# Nanobody mutations at the helical face of a DUF465 domain-containing protein

The nanobody covered a mostly helical face of its target, a DUF465 domain-containing protein. Leucine, methionine and aromatic side chains formed a hydrophobic patch there, bordered by polar and charged residues. All structures here were modeled, so every effect on binding is a prediction rather than a measurement.

Target: MKTKDCNKKIKYMFPEYRDLIVQLREENPYFARLFEEHSELDKQISQLELDPVNHINDDIDAIKRKKLKLKDEIYRMLKNSEADPLT

Starting nanobody: QVQLQESGGGLVQAGSSLRLACAATGSLSGLLIMGWYRQAPGKQRGMVAIISNIGGLDYADSVKGRFTISRDNAKNTVYLQMNSLKPEDTATYYCHALLIRRRGGRLTPVHYWGQGTQVTVSS

Predicted structure:
Amino acid sequence: MKTKDCNKKIKYMFPEYRDLIVQLREENPYFARLFEEHSELDKQISQLELDPVNHINDDIDAIKRKKLKLKDEIYRMLKNSEADPLT
Amino acid sequence: QVQLQESGGGLVQAGSSLRLACAATGSLSGLLIMGWYRQAPGKQRGMVAIISNIGGLDYADSVKGRFTISRDNAKNTVYLQMNSLKPEDTATYYCHALLIRRRGGRLTPVHYWGQGTQVTVSS
């Protein structure tokens, strides 16, 4: 059961930050919470896609939007830390 | 390279308020997160409140609704407004900053801590 989880992990979505993201998840509770929340949203989407009913499609879209906002938040934090010159 | 100095701690009665300040000096290039942690005797240091470089906030469940973190970027200072203090809030409060720095071609997290300020809440 690792193909979908591996492909959706945040560290693979941002290859340029892969090693940094692993360290941040281990070293800071804020990042650990963000990554755990993202993983939980992935699990919710996978469960809902296996059991489709009429109202679930709107729920799936709402969860996907939350996941995208979370991914965007992480990316903005990393990009803004690079706004200063790194030498 | 970065120094963090806490102030505003003290001895207060339960139900009172305090405002902690953390002044940062040095280069904050690469800043990702600033925040407050606390440690009571015999316990591990635990997160209290965090503010990210894009204004994202997080709080420990035990302080939600009572504590507010804020940042004044012009002064490089982070504040913790602590309302409705309880004896359980008694601890040393530490300022924390997490920066991203390039070391040997790698982006690396670097942590800075203040020396702490004591908050004691009597019943």

Numbering is sequential along each chain, not an antibody scheme. All mutations were in the nanobody, and each variant was compared with its parent sequence, the best design up to that point.

## L107M

L107M, in CDR3, left predicted binding about unchanged. Methionine lay against target Tyr17 and Leu20 just as leucine had, suggesting that either flexible hydrophobic side chain suited the spot. The parent sequence was kept.

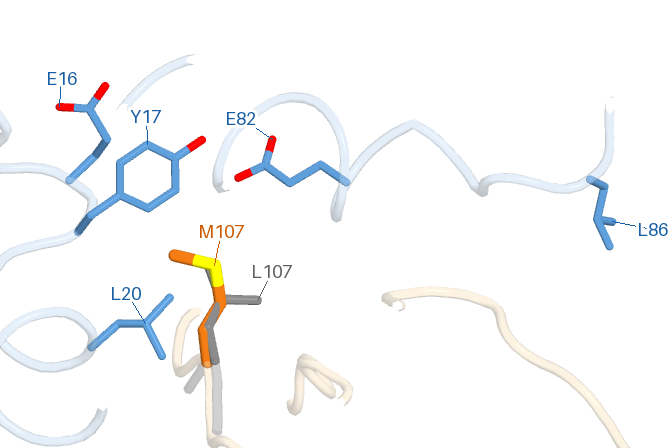
L107M near target Tyr17, Leu20 and Glu82, with the old side chain gray, the new one orange and target residues blue. Here and below, any dashes link polar atoms that lie close in one sampled model; the discussion ignores those that don't recur across predictions.

## S52D

The CDR2 mutation S52D performed on par with the parent sequence in silico and was not kept. Aspartate retained serine's contacts with target Tyr30 and Met77 and added a hydrogen bond to Tyr30. The cost of partly burying a charge may have offset that bond.

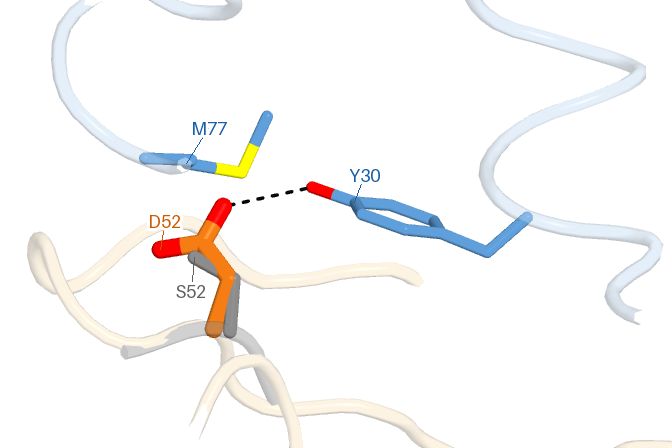
S52D beside target Tyr30 and Met77.

## P109Y

With P109Y in CDR3, the nanobody was predicted to bind far worse. Proline had nestled against target Leu20, Gln23 and Leu24, whereas the variant could not be placed reliably on the target. Tyrosine may have been too bulky, or the loop may have needed proline's rigidity. Proline stayed.

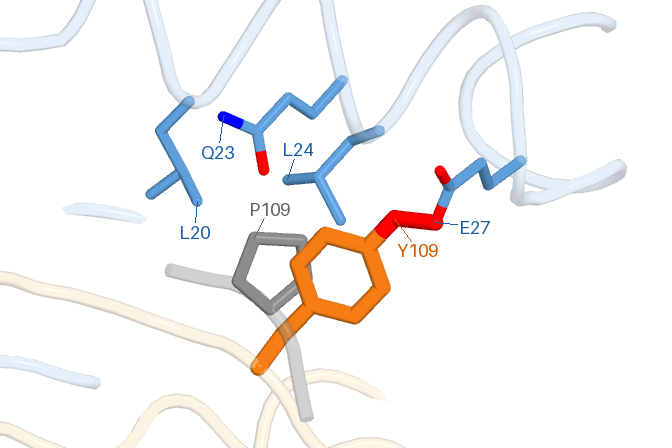
P109Y with target Leu20, Gln23, Leu24 and Glu27.

## I33S

I33S, in CDR1, outperformed the parent sequence in silico. Isoleucine had touched target Tyr30, Phe31 and Met77; serine instead hydrogen-bonded to target Asn28. The nanobody's Leu98 and Ile100 also reached target Leu24, and its Ile50 reached target Pro29, so the smaller, polar side chain may have let the surfaces settle together. This variant became the parent sequence.

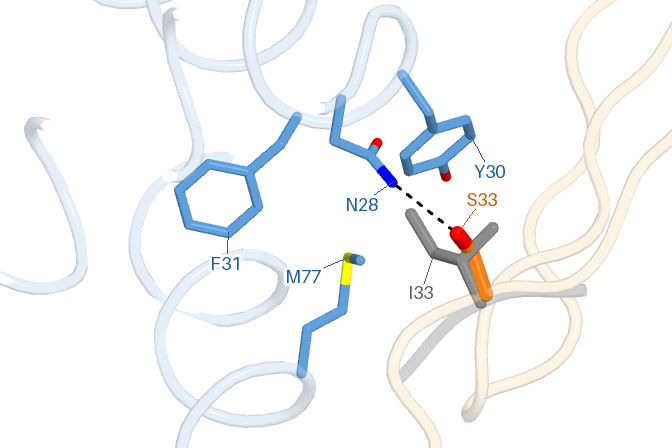
I33S among target Asn28, Tyr30, Phe31 and Met77.

## I100V

Predicted binding hardly moved with I100V in CDR3. Valine, one carbon shorter, still met target Leu20 and Ser81 but no longer reached Leu24, a contact that appeared dispensable from this position. The parent sequence retained isoleucine.

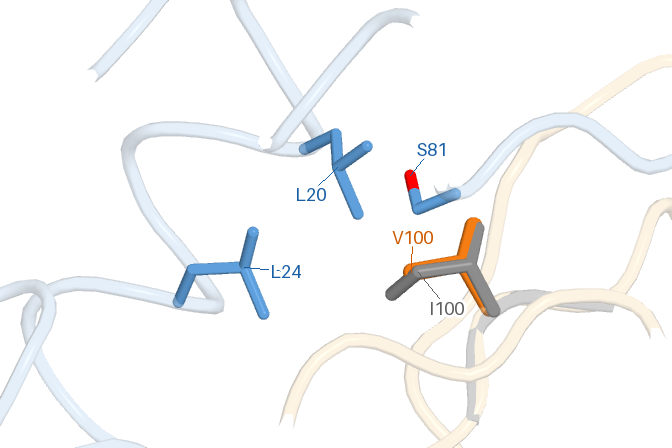
I100V facing target Leu20, Leu24 and Ser81.

## G30F, G56L and D58Q

Combining G30F in CDR1 with G56L and D58Q in CDR2 gave a variant that underperformed badly in silico and was dropped. Both glycines had only grazed the target; phenylalanine now spread over target Ser81 to Asp84, and leucine met target Glu73. Glutamine stayed against target Tyr30 and Arg33 but lacked aspartate's salt bridge to Arg33. The bond from nanobody Ser33 to target Asn28 also disappeared. Lost polar pairings could have outweighed the added bulk, though no mutation was isolated.

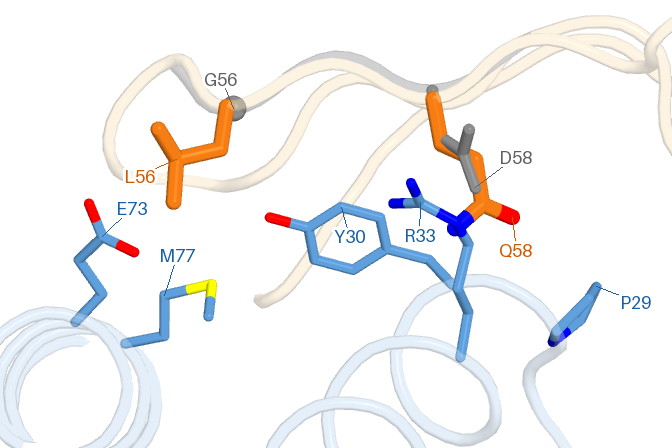
D58Q and G56L near target Tyr30, Arg33 and Glu73.

## N53D, I100T and L107F

A variant carrying N53D in CDR2 with I100T and L107F in CDR3 was predicted to bind much worse. Aspartate traded asparagine's hydrogen bond to the target Met77 backbone for one to Asn80. Threonine kept only target Leu20, and phenylalanine left target Tyr17 and Leu20 while still touching Glu82. Thinner hydrophobic coverage and the lost backbone bond were both plausible causes. None of the mutations was retained.

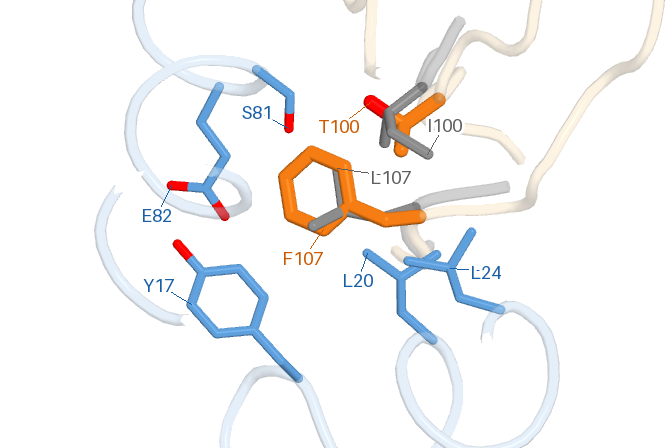
L107F and I100T with target Tyr17, Leu20, Leu24, Ser81 and Glu82.

## L98P

L98P, in CDR3, underperformed the parent sequence by a wide margin in silico and was discarded. Leucine had rested on target Leu24 and Asn28, while proline merely brushed Asn28. Proline has a short reach and no backbone NH, so it may have both left a gap and distorted the base of the loop.

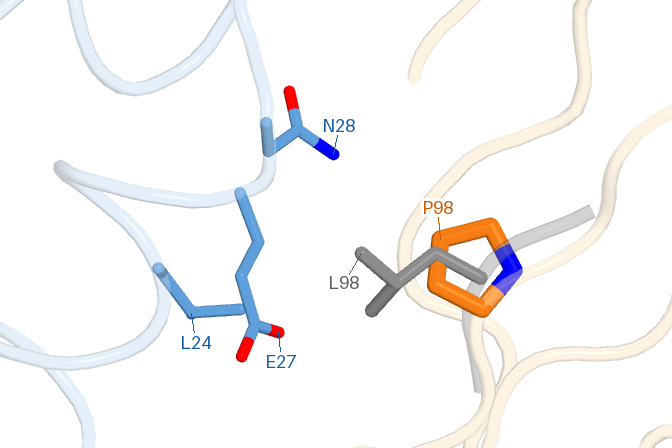
L98P opposite target Leu24, Glu27 and Asn28.

## N53S

The nanobody was predicted to bind worse with N53S in CDR2. Asparagine's hydrogen bond to the target Met77 backbone vanished, and serine made only glancing contact with that residue, probably because it was too short. Asparagine stayed.

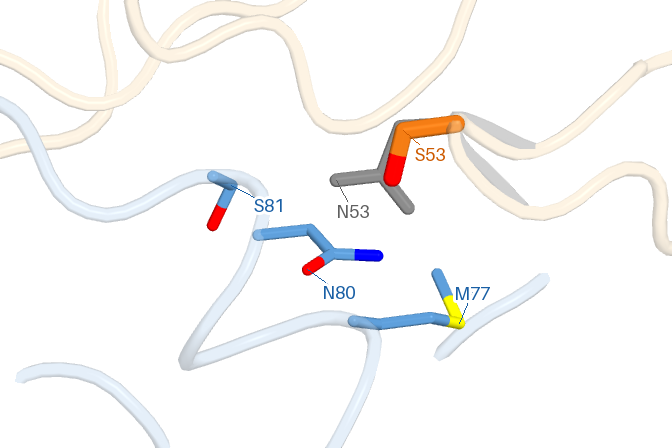
N53S near target Met77, Asn80 and Ser81.

## L57T

L57T, also in CDR2, made no clear difference in silico and was not adopted. Leucine had skimmed target Tyr30, and threonine skimmed Tyr30 and Arg33. So peripheral a side chain apparently had little to gain or lose.

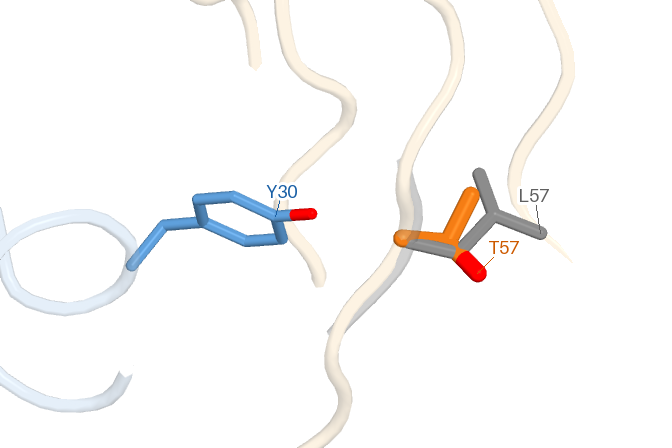
L57T beside target Tyr30.

## R106G

The CDR3 mutation R106G roughly matched the parent sequence in predicted binding. Neither arginine nor glycine made lasting contact with the target, which probably explained why removing a large, charged side chain mattered so little. The parent sequence was unchanged.

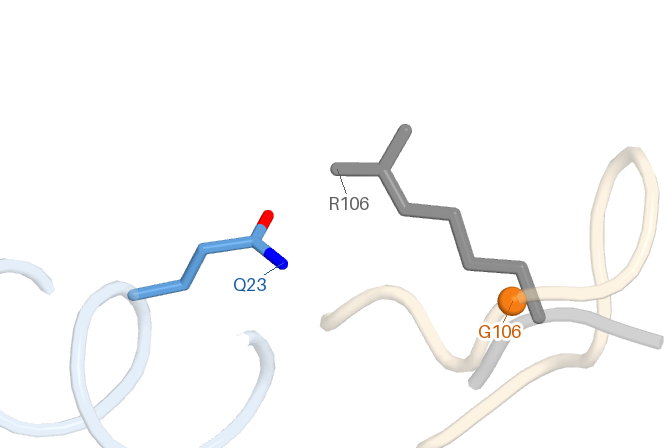
R106G shown with target Gln23.

## L32F, I100V and L107R

Together, L32F in CDR1 and I100V and L107R in CDR3 outperformed the parent sequence in silico. Leucine at 32 had touched target Leu24, Met77 and Ser81; phenylalanine gave up Ser81 but added Asn28 and Phe31, extending across the hydrophobic patch. Valine again kept target Leu20 and Ser81.

Arginine preserved leucine's contacts with target Tyr17 and Leu20, formed a salt bridge with Glu82 and hydrogen-bonded to the Glu16 backbone. Its long stem and charged tip suited this mixed surface. Since I100V alone had been neutral, the gain probably came from one or both of the others. All three entered the parent sequence.

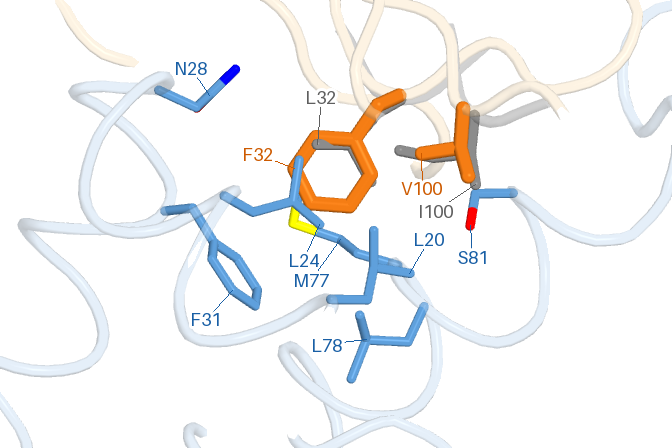
L32F and I100V against target Leu20, Leu24, Asn28, Phe31, Met77 and Ser81.

## P109Y on the updated parent sequence

In this background, P109Y was predicted to bind worse and was set aside. Tyrosine hydrogen-bonded to target Glu27 and stayed against Gln23, but lost proline's contacts with Leu20 and Leu24. Nanobody His111 also lost its packing against target Glu27. The new bond seemingly could not replace proline's compact fit.

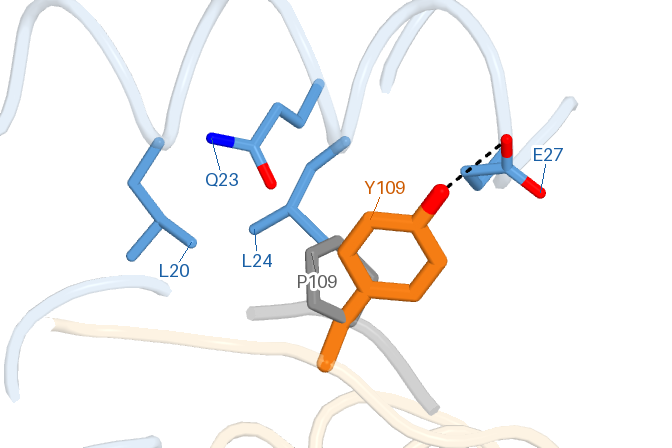
P109Y alongside target Leu20, Gln23, Leu24 and Glu27.

## L31P, I50D and G56A

L31P in CDR1, with I50D and G56A in CDR2, underperformed severely in silico and was rejected. Modeling gave no dependable complex. Nanobody Leu31 and Gly56 had been marginal contacts, whereas Ile50 had covered target Pro29 and Tyr30. A charge against those rings could have been costly, as could proline's constraint on CDR1, but the effects could not be separated.

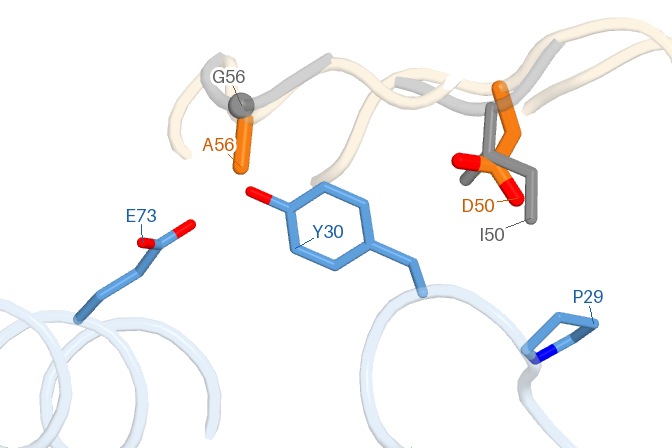
I50D and G56A, laid onto the earlier design's pose, near target Pro29, Tyr30 and Glu73.

## L28D, I50L and R107Q

Predicted binding was worse with L28D in CDR1, I50L in CDR2 and R107Q in CDR3. Position 28 went from no stable contact to grazing target Pro85, and leucine at 50 kept target Pro29 and Tyr30. Glutamine preserved the bond to the target Glu16 backbone but lost Tyr17 and the Glu82 salt bridge. Those losses were a likely, though unisolated, cause. The parent sequence stood.

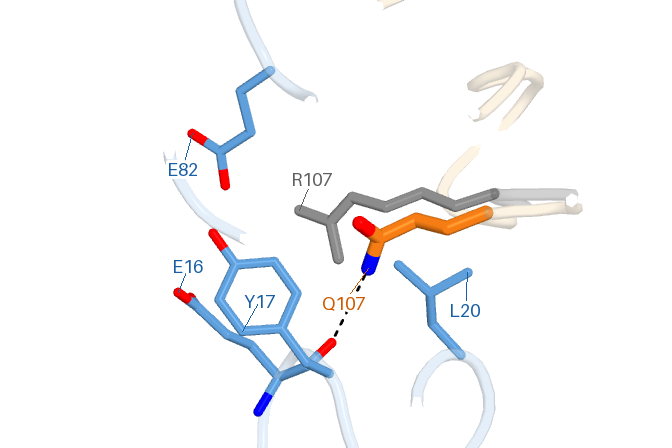
R107Q with target Glu16, Tyr17, Leu20 and Glu82.

## S29R, G56Y and H111E

The variant with S29R in CDR1, G56Y in CDR2 and H111E in CDR3 was predicted to bind far worse and went no further. Arginine, like serine, stayed on the fringe near target Asp84, while tyrosine made fuller contact than glycine with target Tyr30 and Glu73. Glutamate replaced histidine's hydrogen bond to target Glu27 with a close approach of like charges. Repulsion was a reasonable suspect, although the other mutations may have contributed.

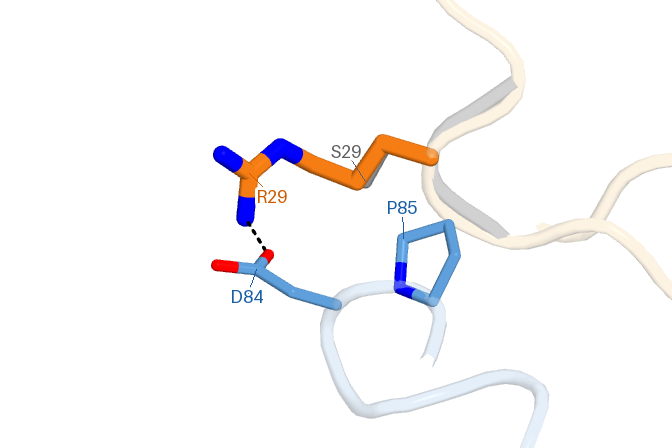
S29R near target Asp84 and Pro85.

## G30A, L31G and L98F

G30A and L31G in CDR1, combined with L98F in CDR3, greatly underperformed in silico and were not kept. The CDR1 residues had lain lightly near target Ser81, while nanobody Leu98 had fitted against target Leu24, Glu27 and Asn28. The variant's position on the target was too uncertain for contacts to explain the result; crowding by phenylalanine or a reshaped CDR1 was possible.

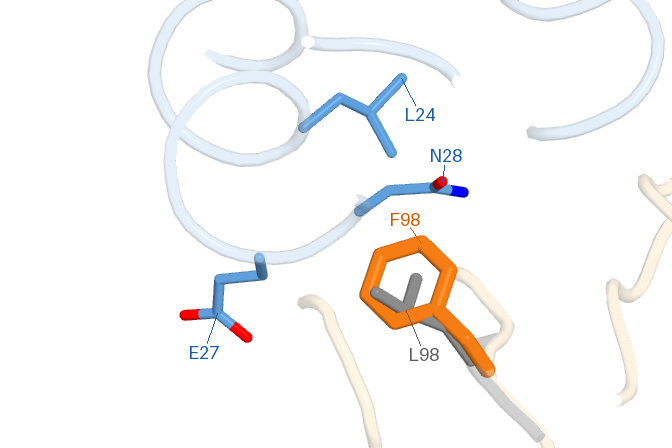
L98F with target Leu24, Glu27 and Asn28.

## L98M

L98M, in CDR3, was predicted to bind about as well as the parent sequence, which was retained. Methionine lost target Leu24 but held Glu27 and Asn28. An aliphatic chain that lay along those residues and left the backbone unconstrained seemed sufficient.

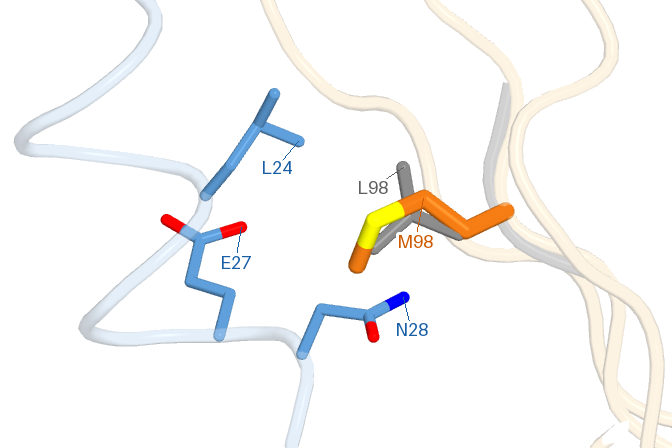
L98M next to target Leu24, Glu27 and Asn28.

## F32Y

In silico, F32Y in CDR1 underperformed sharply. Tyrosine kept phenylalanine's contacts with target Leu24, Asn28, Phe31 and Met77 and added Ser81, so contacts alone did not explain the drop. Its hydroxyl may have been buried in hydrophobic surroundings without a hydrogen-bond partner. Phenylalanine stayed.

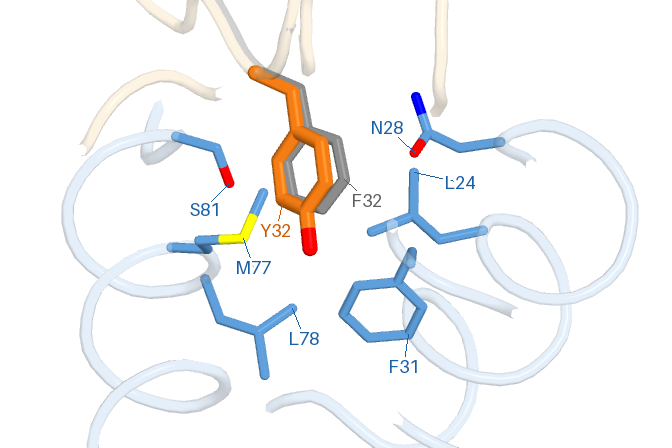
F32Y among target Leu24, Asn28, Phe31, Met77 and Ser81.

## The resulting nanobody

The best design carried L32F, I33S, I100V and L107R. It was predicted to bind far better than the starting nanobody, with a confidently modeled interface.

Final nanobody: QVQLQESGGGLVQAGSSLRLACAATGSLSGLFSMGWYRQAPGKQRGMVAIISNIGGLDYADSVKGRFTISRDNAKNTVYLQMNSLKPEDTATYYCHALLVRRRGGRRTPVHYWGQGTQVTVSS

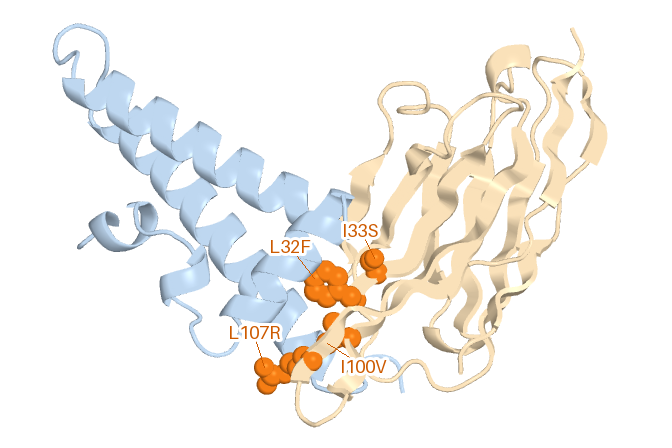
The final complex, with the target pale blue, the nanobody pale orange and side chains that differ from the start as orange spheres.

## What the predictions favor

At the center, the predictions favored a nonpolar side chain at nanobody position 32, with phenylalanine in the best design covering target Leu24, Phe31 and Met77. Beside it, small, polar Ser33 paired with target Asn28. CDR3 was best served by leucine or methionine at 98, valine or isoleucine at 100 and proline at 109, lining the target helix from Leu20 to Asn28. In CDR2, Ile50 and Ile54 covered target Pro29, Tyr30 and the area around Met77.

Around the rim, the models favored matched polar partners: nanobody Asn53 with the target Met77 backbone, Asp58 with target Arg33, Arg107 with target Glu82 and the Glu16 backbone, and His111 with target Glu27. Support for the last three came from combined mutations. Nanobody positions 57 and 106 tolerated the changes tried.

The clearest things to avoid were tyrosine at 32 or 109, proline at 98 and serine at 53. Combined variants also cautioned against acidic residues at 50 or 111 and against replacing the glycines at 30 and 56.